# Side-chain replacements in a minibinder against a Marinobacter DUF6482 protein

The target is a DUF6482 family protein from Marinobacter.

Target sequence: MRITLEELRQAANVTIERVDILSLEGQRYMATLYMGGRGQVLSDDHGQTLLFRSSWEIKDTLAVFEPQRLVIIHPSAYNEMIGMDPAPVPPLSIDLQRRKS

Starting binder: DKSFALEANGMSFVLELSEEGGTPFIAIRVASPHLEMTMKIPVRKRRAERLFRKFRRAMRRRIKRVEEEKIEDEDDKEKIIKEFADGLVRIFAQ

This is the structural model for those sequences.
């Protein structure tokens, strides 16, 4: 389940309900877009995951589509949460939600 | 238990260090009329106060910027919130 930026631009009246911005090792970030309750990984024209150097790049690139919610997920924050053996520990999740005034 | 809360130019900044079931948690909320950023995470007891102080300093820098630059444009407020979120990731990953 993948989508390119070109496919997003060509889609009429697309609503991006949520973008999950996943922090990867090596200062790399990837985006999963949720539209109609279905997650699609933002990818290049070769079917490879599009990698960004910061969460800011993802936010800036997707700003024109006005996503309703952005969630920044950082798995490597695990060492700050619990000092015991790695059991399933939730990753750091920073939720950015648009508000209606 | 510790907290920090302040409002500046229509933005709300809240930082809390609390304990639930013996586990310390840090909770953050930063909001403008159009965008709300939230985070709540468990932290190690021995690092909890240090992390709280780091987050408080980062938050105070953003508040100072908002006040000194007289940030009133809603797009600029949202940018500050998004940049603060990125800063939280960096602080926590140290």
């Amino acid at each position: 389940m993948r989508i390119t930026l070109e496919e997003l631009r060509q889609a009429a009246n697309v609503t991006i309900e949520r973008v999950d911005i996943l922090s990867l090792e090596g200062q790399r970030y990837m985006a999963t877009l949720y539209m109609g309750g279905r997650g699609q990984v933002l990818s290049d024209d070769h079917g490879q995951t599009l990698l960004f150097r910061s969460s800011w790049e993802i936010k800036d690139t997707l700003a024109v589509f006005e996503p309703q919610r952005l969630v920044i997920i950082h798995p490597s924050a695990y060492n700050e949460m619990i000092g015991m053996d790695p059991a399933p520990v939730p990753p750091l999740s920073i939720d950015l939600q648009r508000r209606k005034s | 238990d510790k907290s920090f809360a302040l409002e500046a130019n229509g933005m709300s900044f809240v930082l809390e260090l609390s304990e639930e079931g013996g586990t310390p948690f840090i909770a953050i909320r930063v909001a403008s009329p159009h965008l709300e950023m939230t985070m709540k995470i468990p932290v190690r007891k021995r690092r909890a106060e240090r992390l709280f102080r780091k987050f408080r300093r980062a938050m105070r820098r953003r508040i100072k910027r908002v006040e000194e630059e007289k940030i009133e444009d809603e797009d600029d407020k949202e940018k500050i919130i998004k940049e603060f979120a990125d800063g939280l990731v960096r602080i926590f990953a140290q």

All structures and effects described here are computational predictions assessed at the interface, not measurements.

## E36R and K82L

Benchmarked against the starting binder, the E36R/K82L mutant ranks lower for predicted binding. Binder E36 pairs its backbone with target Q97 and rests against R99, while binder K82 lies by target K59 and R98. Arginine at 36 might repel R99, but the mutant has no reliable placement, and the two replacements cannot be separated.

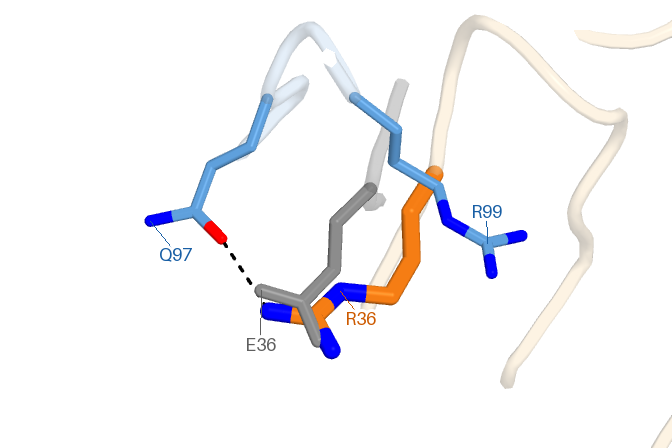
E36R is shown near target Q97 and R99, with the old side chain gray, the new one orange and target residues blue. Dashes in these pictures mark polar contacts in a single prediction; the discussion ignores those that don't recur across predictions.

## L35W

Introducing L35W decreases the predicted affinity. Binder L35 sits on the pairing strand, against target L96 and R98. Tryptophan may be too bulky here, although no dependable model of the complex emerges to show this.

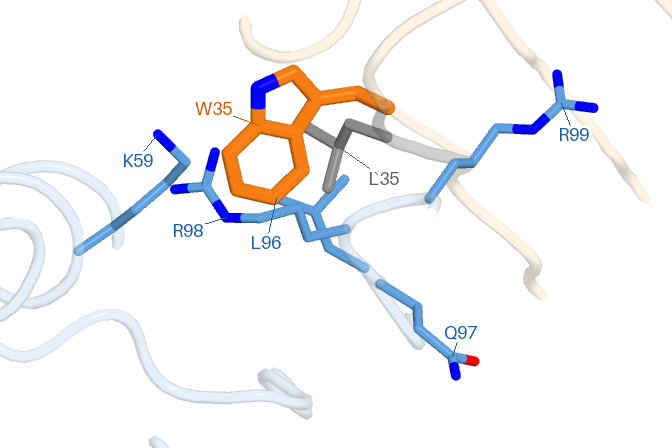
L35W is shown with target K59 and L96 through R99.

## L35F and E78D

Combining L35F with E78D gives a decline in predicted binding. Phenylalanine enlarges the same strand position, and aspartate shortens the helical side chain that forms a salt bridge with target R98. Either could be responsible, and the mutant's position on the target is unresolved.

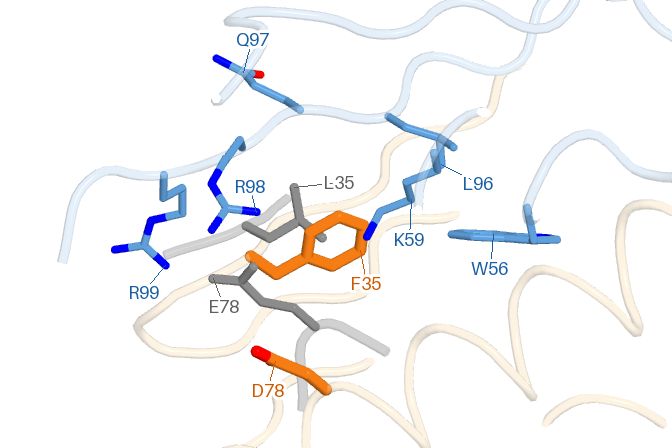
L35F and E78D are shown with target W56, K59, L96 and R98.

## A85W

With A85W, the binder is expected to bind less strongly. Binder A85, on the second helix, touches target L96. The mutant does not dock convincingly, plausibly because an indole cannot fit where a methyl group sat.

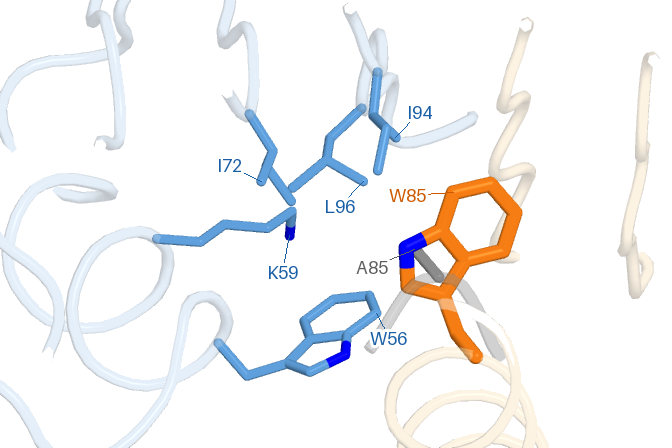
A85W is shown with target I72, I94 and L96.

## E83L and A85P

The E83L/A85P mutant behaves as a compromised binder in the predictions. Binder E83 has no persistent target contact, whereas A85 meets target L96. Proline may distort the helix, but no trustworthy binding mode is found, and an effect of L83 cannot be excluded.

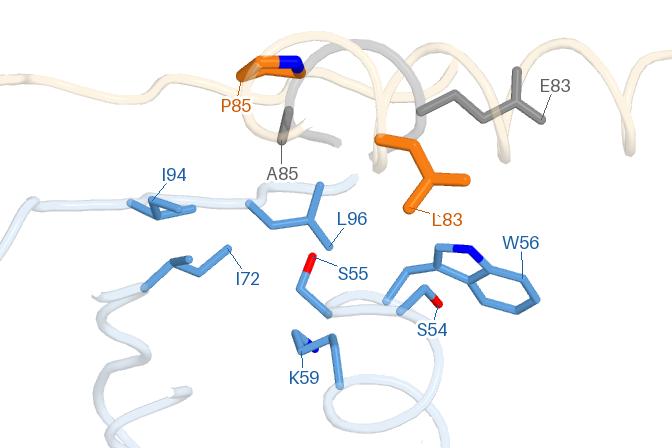
A85P and E83L are shown with target S55, W56, I94 and L96.

## E36D and M39R

For E36D with M39R, the predicted outcome is a loss of affinity. The first shortens the side chain beside target R99, and the second puts a charge where methionine contacts target L92 and I94. Burying that charge would probably be costly, though the mutant's contacts cannot be established.

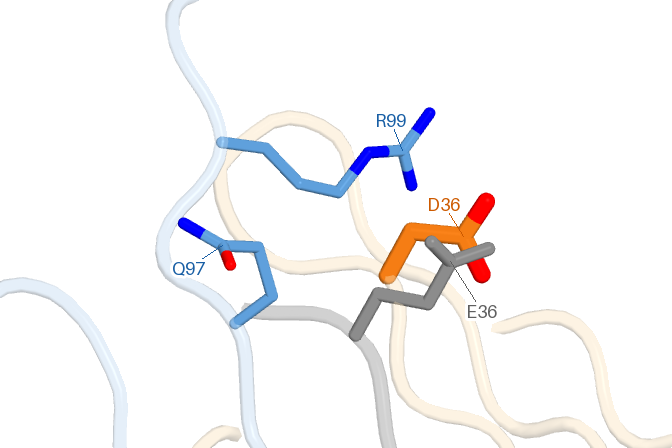
E36D, laid onto the earlier design's pose, is shown with target Q97 and R99.

## E36D

Compared with the starting binder, E36D alone ranks lower for predicted binding, again without a reliable placement. Keeping the negative charge is therefore insufficient. Glutamate's extra length may help it lie against target R99, and aspartate is also generally less favorable in strands.

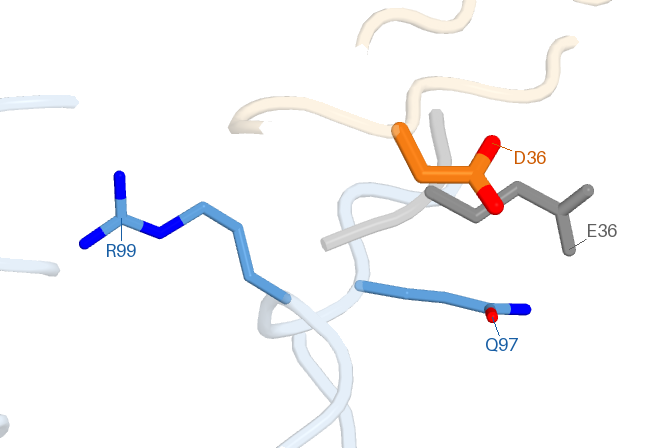
E36D is shown with target Q97 and R99.

## S32Q and L88W

Introducing S32Q and L88W lowers the computed affinity. Binder S32 makes a backbone-mediated hydrogen bond with target R99, and binder L88 lies against target I94. Both replacements add bulk and may crowd the interface, but the bound arrangement is too uncertain to implicate either.

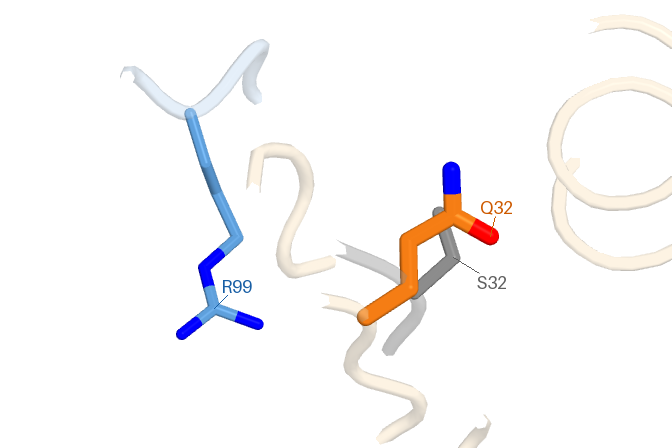
S32Q, laid onto the earlier design's pose, is shown with target R99.

## R44L

R44L brings a decline in predicted binding. Binder R44, in a loop, hydrogen-bonds to the backbone of target N79 and touches target I82 and G83. Leucine has no side-chain donor, which may explain why the mutant finds no settled position. The starting binder remains the working design.

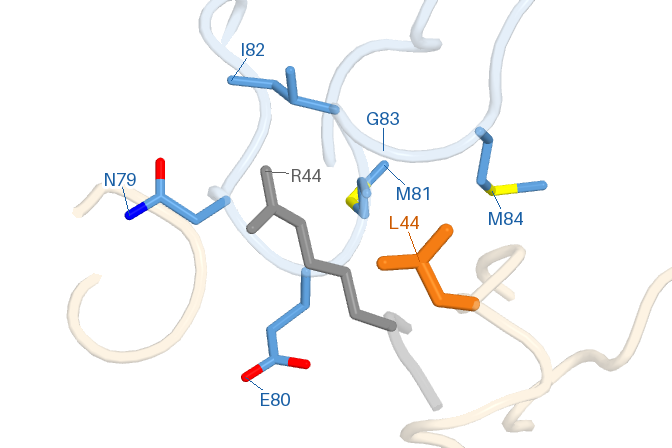
R44L is shown with target N79, I82 and G83.

## S32T and K82A

Carrying S32T and K82A, the binder is expected to bind far more strongly. T32 keeps the hydrogen bond to target R99. A82 contacts target W56 and removes a positive charge from beside target K59 and R98, plausibly relieving repulsion. Binder E78 gains a salt bridge to K59, while binder D86 loses its own and engages target S55 more closely. Neither replacement is isolated, and both enter the working design.

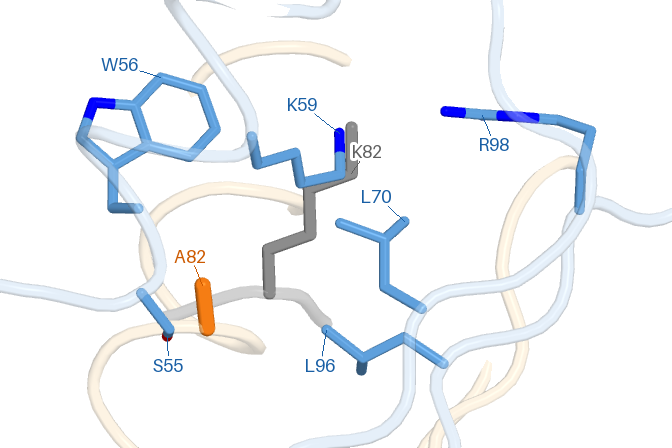
K82A is shown with target S55, W56, K59 and R98.

## L35E and D86I

The L35E/D86I mutant is modelled as a severely compromised binder, with no credible placement. In the working design, L35 contacts target K59, L96 and R98, while D86 touches target Y29 and hydrogen-bonds to S55. Glutamate puts a charge against L96, and isoleucine cannot make aspartate's side-chain hydrogen bonds, so either could contribute.

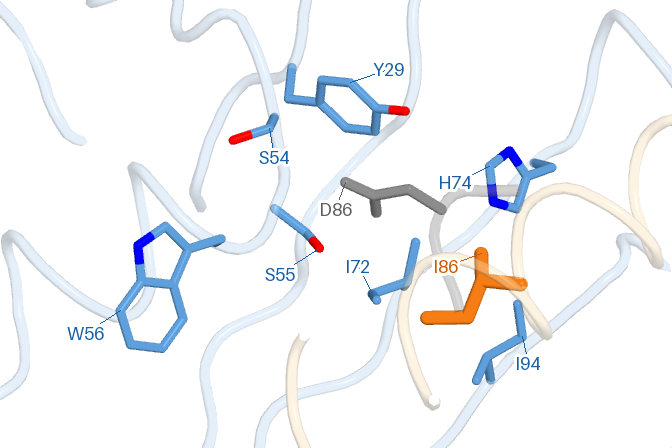
D86I, laid onto the earlier design's pose, is shown with target Y29, S55 and W56.

## I41Q and R44Y

For I41Q with R44Y, the prediction is a large gain of affinity. On the pairing strand, Q41 keeps isoleucine's contact with target L92 and adds a hydrogen bond to the backbone of target P90. R44 has no steady partner in the working design, whereas Y44 lies against target Y78, D85 and V89. The binder also shifts, bringing its R46 into a salt bridge with target D85 and its A93 against target H74. The gain belongs to the pair, and both are carried forward.

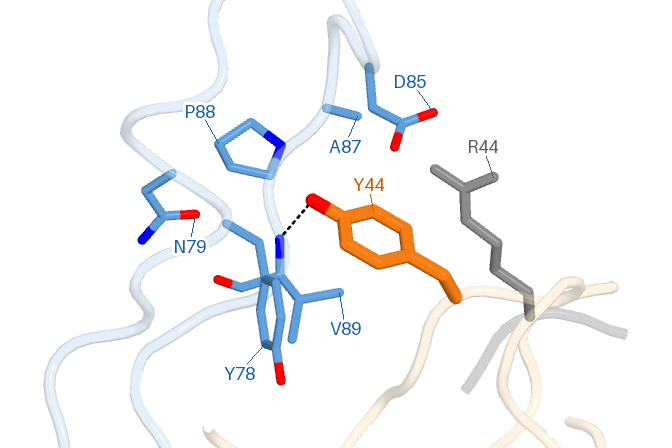
R44Y is shown with target Y78, N79, D85 and V89.

## A82Y

Benchmarked against the working design, A82Y ranks higher for predicted binding. Tyrosine retains alanine's backbone-mediated hydrogen bond with target S55 and its contact with W56, and now also packs against target S55, K59 and L96. Covering this surface without a positive charge probably outweighs losing the salt bridge between binder E78 and target K59. Y82 joins the working design.

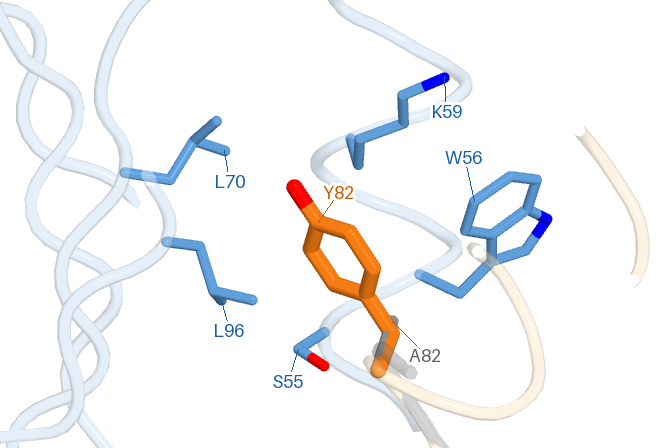
A82Y is shown with target S55, W56, K59 and L96.

## Y44P and Y82K

Introducing Y44P and Y82K sharply decreases the predicted affinity. Binder Y44 now contacts target Y78 and V89 and hydrogen-bonds to N79 and the A87 and V89 backbone, whereas proline only grazes Y78. K82 still reaches target W56, but loses S55 and L96 and returns a positive charge beside K59. Both changes plausibly contribute.

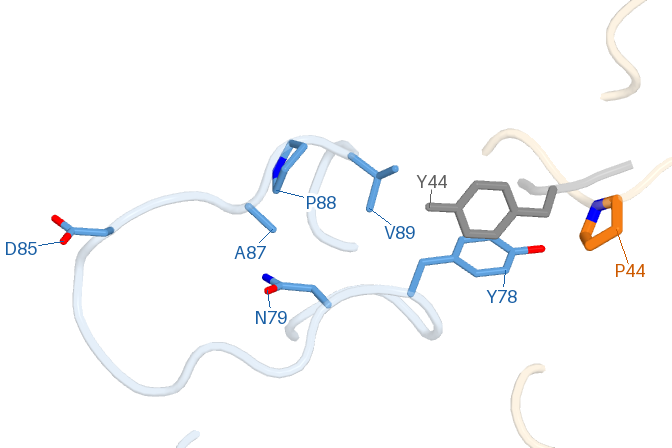
Y44P is shown with target Y78, N79, A87 and V89.

## I81K and A85Y

I81K with A85Y produces a steep decline in predicted binding. Binder I81 only brushes target L96, and lysine finds no lasting partner. Y85 contacts target I72 and L96 instead of I94, while binder H34 and E78 lose their bonds to target R98 and binder Y82 loses its hydrogen bond with target S55. A large ring may push the helix out of position, consistent with A85W, though K81 could share responsibility.

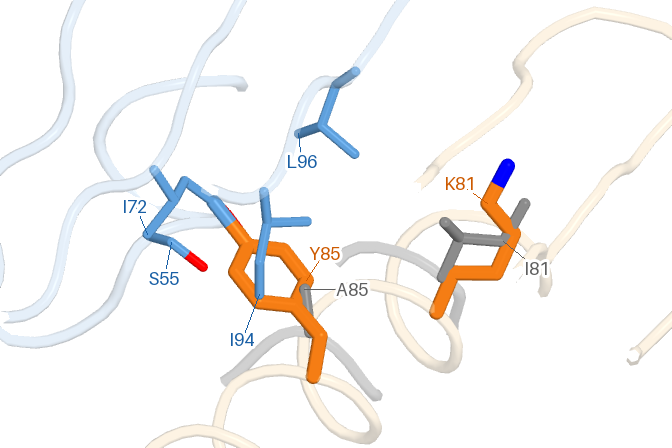
A85Y and I81K are shown with target S55, I72, I94 and L96.

## Y44R

With Y44R, the binder is expected to bind about as strongly as the working design. Arginine exchanges tyrosine's packing and hydrogen bonds for salt bridges with target E80 and D85. The two sets of contacts appear comparable, so the earlier paired gain may owe much to Q41 or the shifted pose. Y44 is retained.

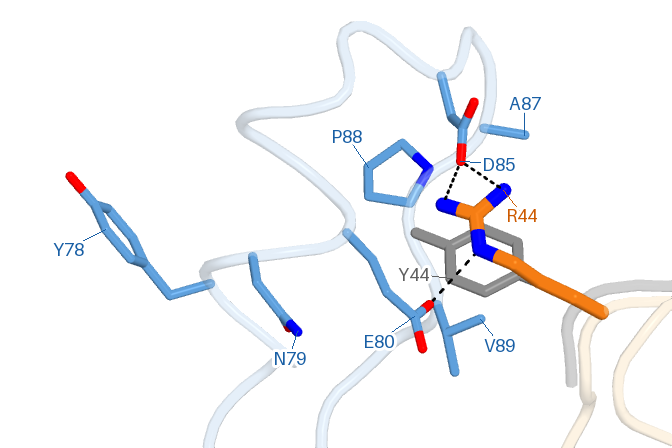
Y44R is shown with target Y78, N79, E80 and D85.

## Final design

The best design is the A82Y mutant, which differs from the start by S32T, I41Q, R44Y and K82Y. It ranks far above the starting binder for predicted binding, and its interface is modelled with confidence.

Final binder: DKSFALEANGMSFVLELSEEGGTPFIAIRVATPHLEMTMKQPVYKRRAERLFRKFRRAMRRRIKRVEEEKIEDEDDKEKIIYEFADGLVRIFAQ

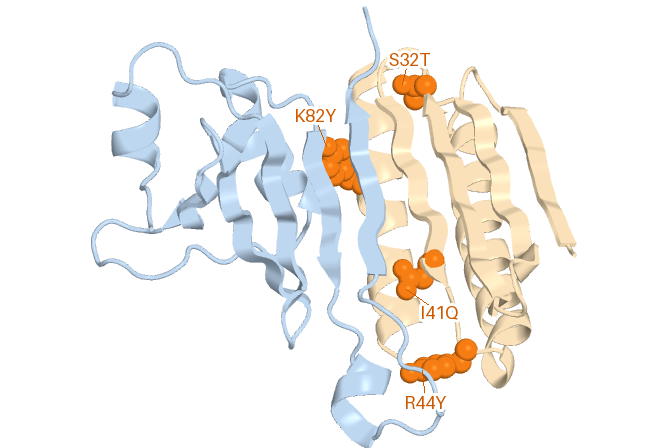
The final complex is shown with the target pale blue, the binder pale orange and the side chains that differ from the start as orange spheres.

## What the target wants from a binder

The predictions favor a strand whose residues H34, E36 and T38 pair with the backbone of target R99, Q97 and D95. Binder L35, M37, M39 and L88 supply nonpolar cover for target L92, I94 and L96. Glutamate is preferred to aspartate at binder position 36, and glutamine at 41 can reach the target's P90 backbone.

On the helix, the models favor an uncharged residue at 82, with tyrosine best among those tried, and a small one at 85. Acidic binder residues E78 and D86 suit target R98 and Y29/S55, respectively. Loop position 44 accepts a long side chain capable of polar bonds, either tyrosine or arginine.

The predictions discourage large aromatics at binder positions 35 and 85 and leucine at 44. Evidence from paired replacements also weighs, less firmly, against lysine at 82, charges at 35 or 39, isoleucine at 86, tryptophan at 88 and proline at 44 or 85.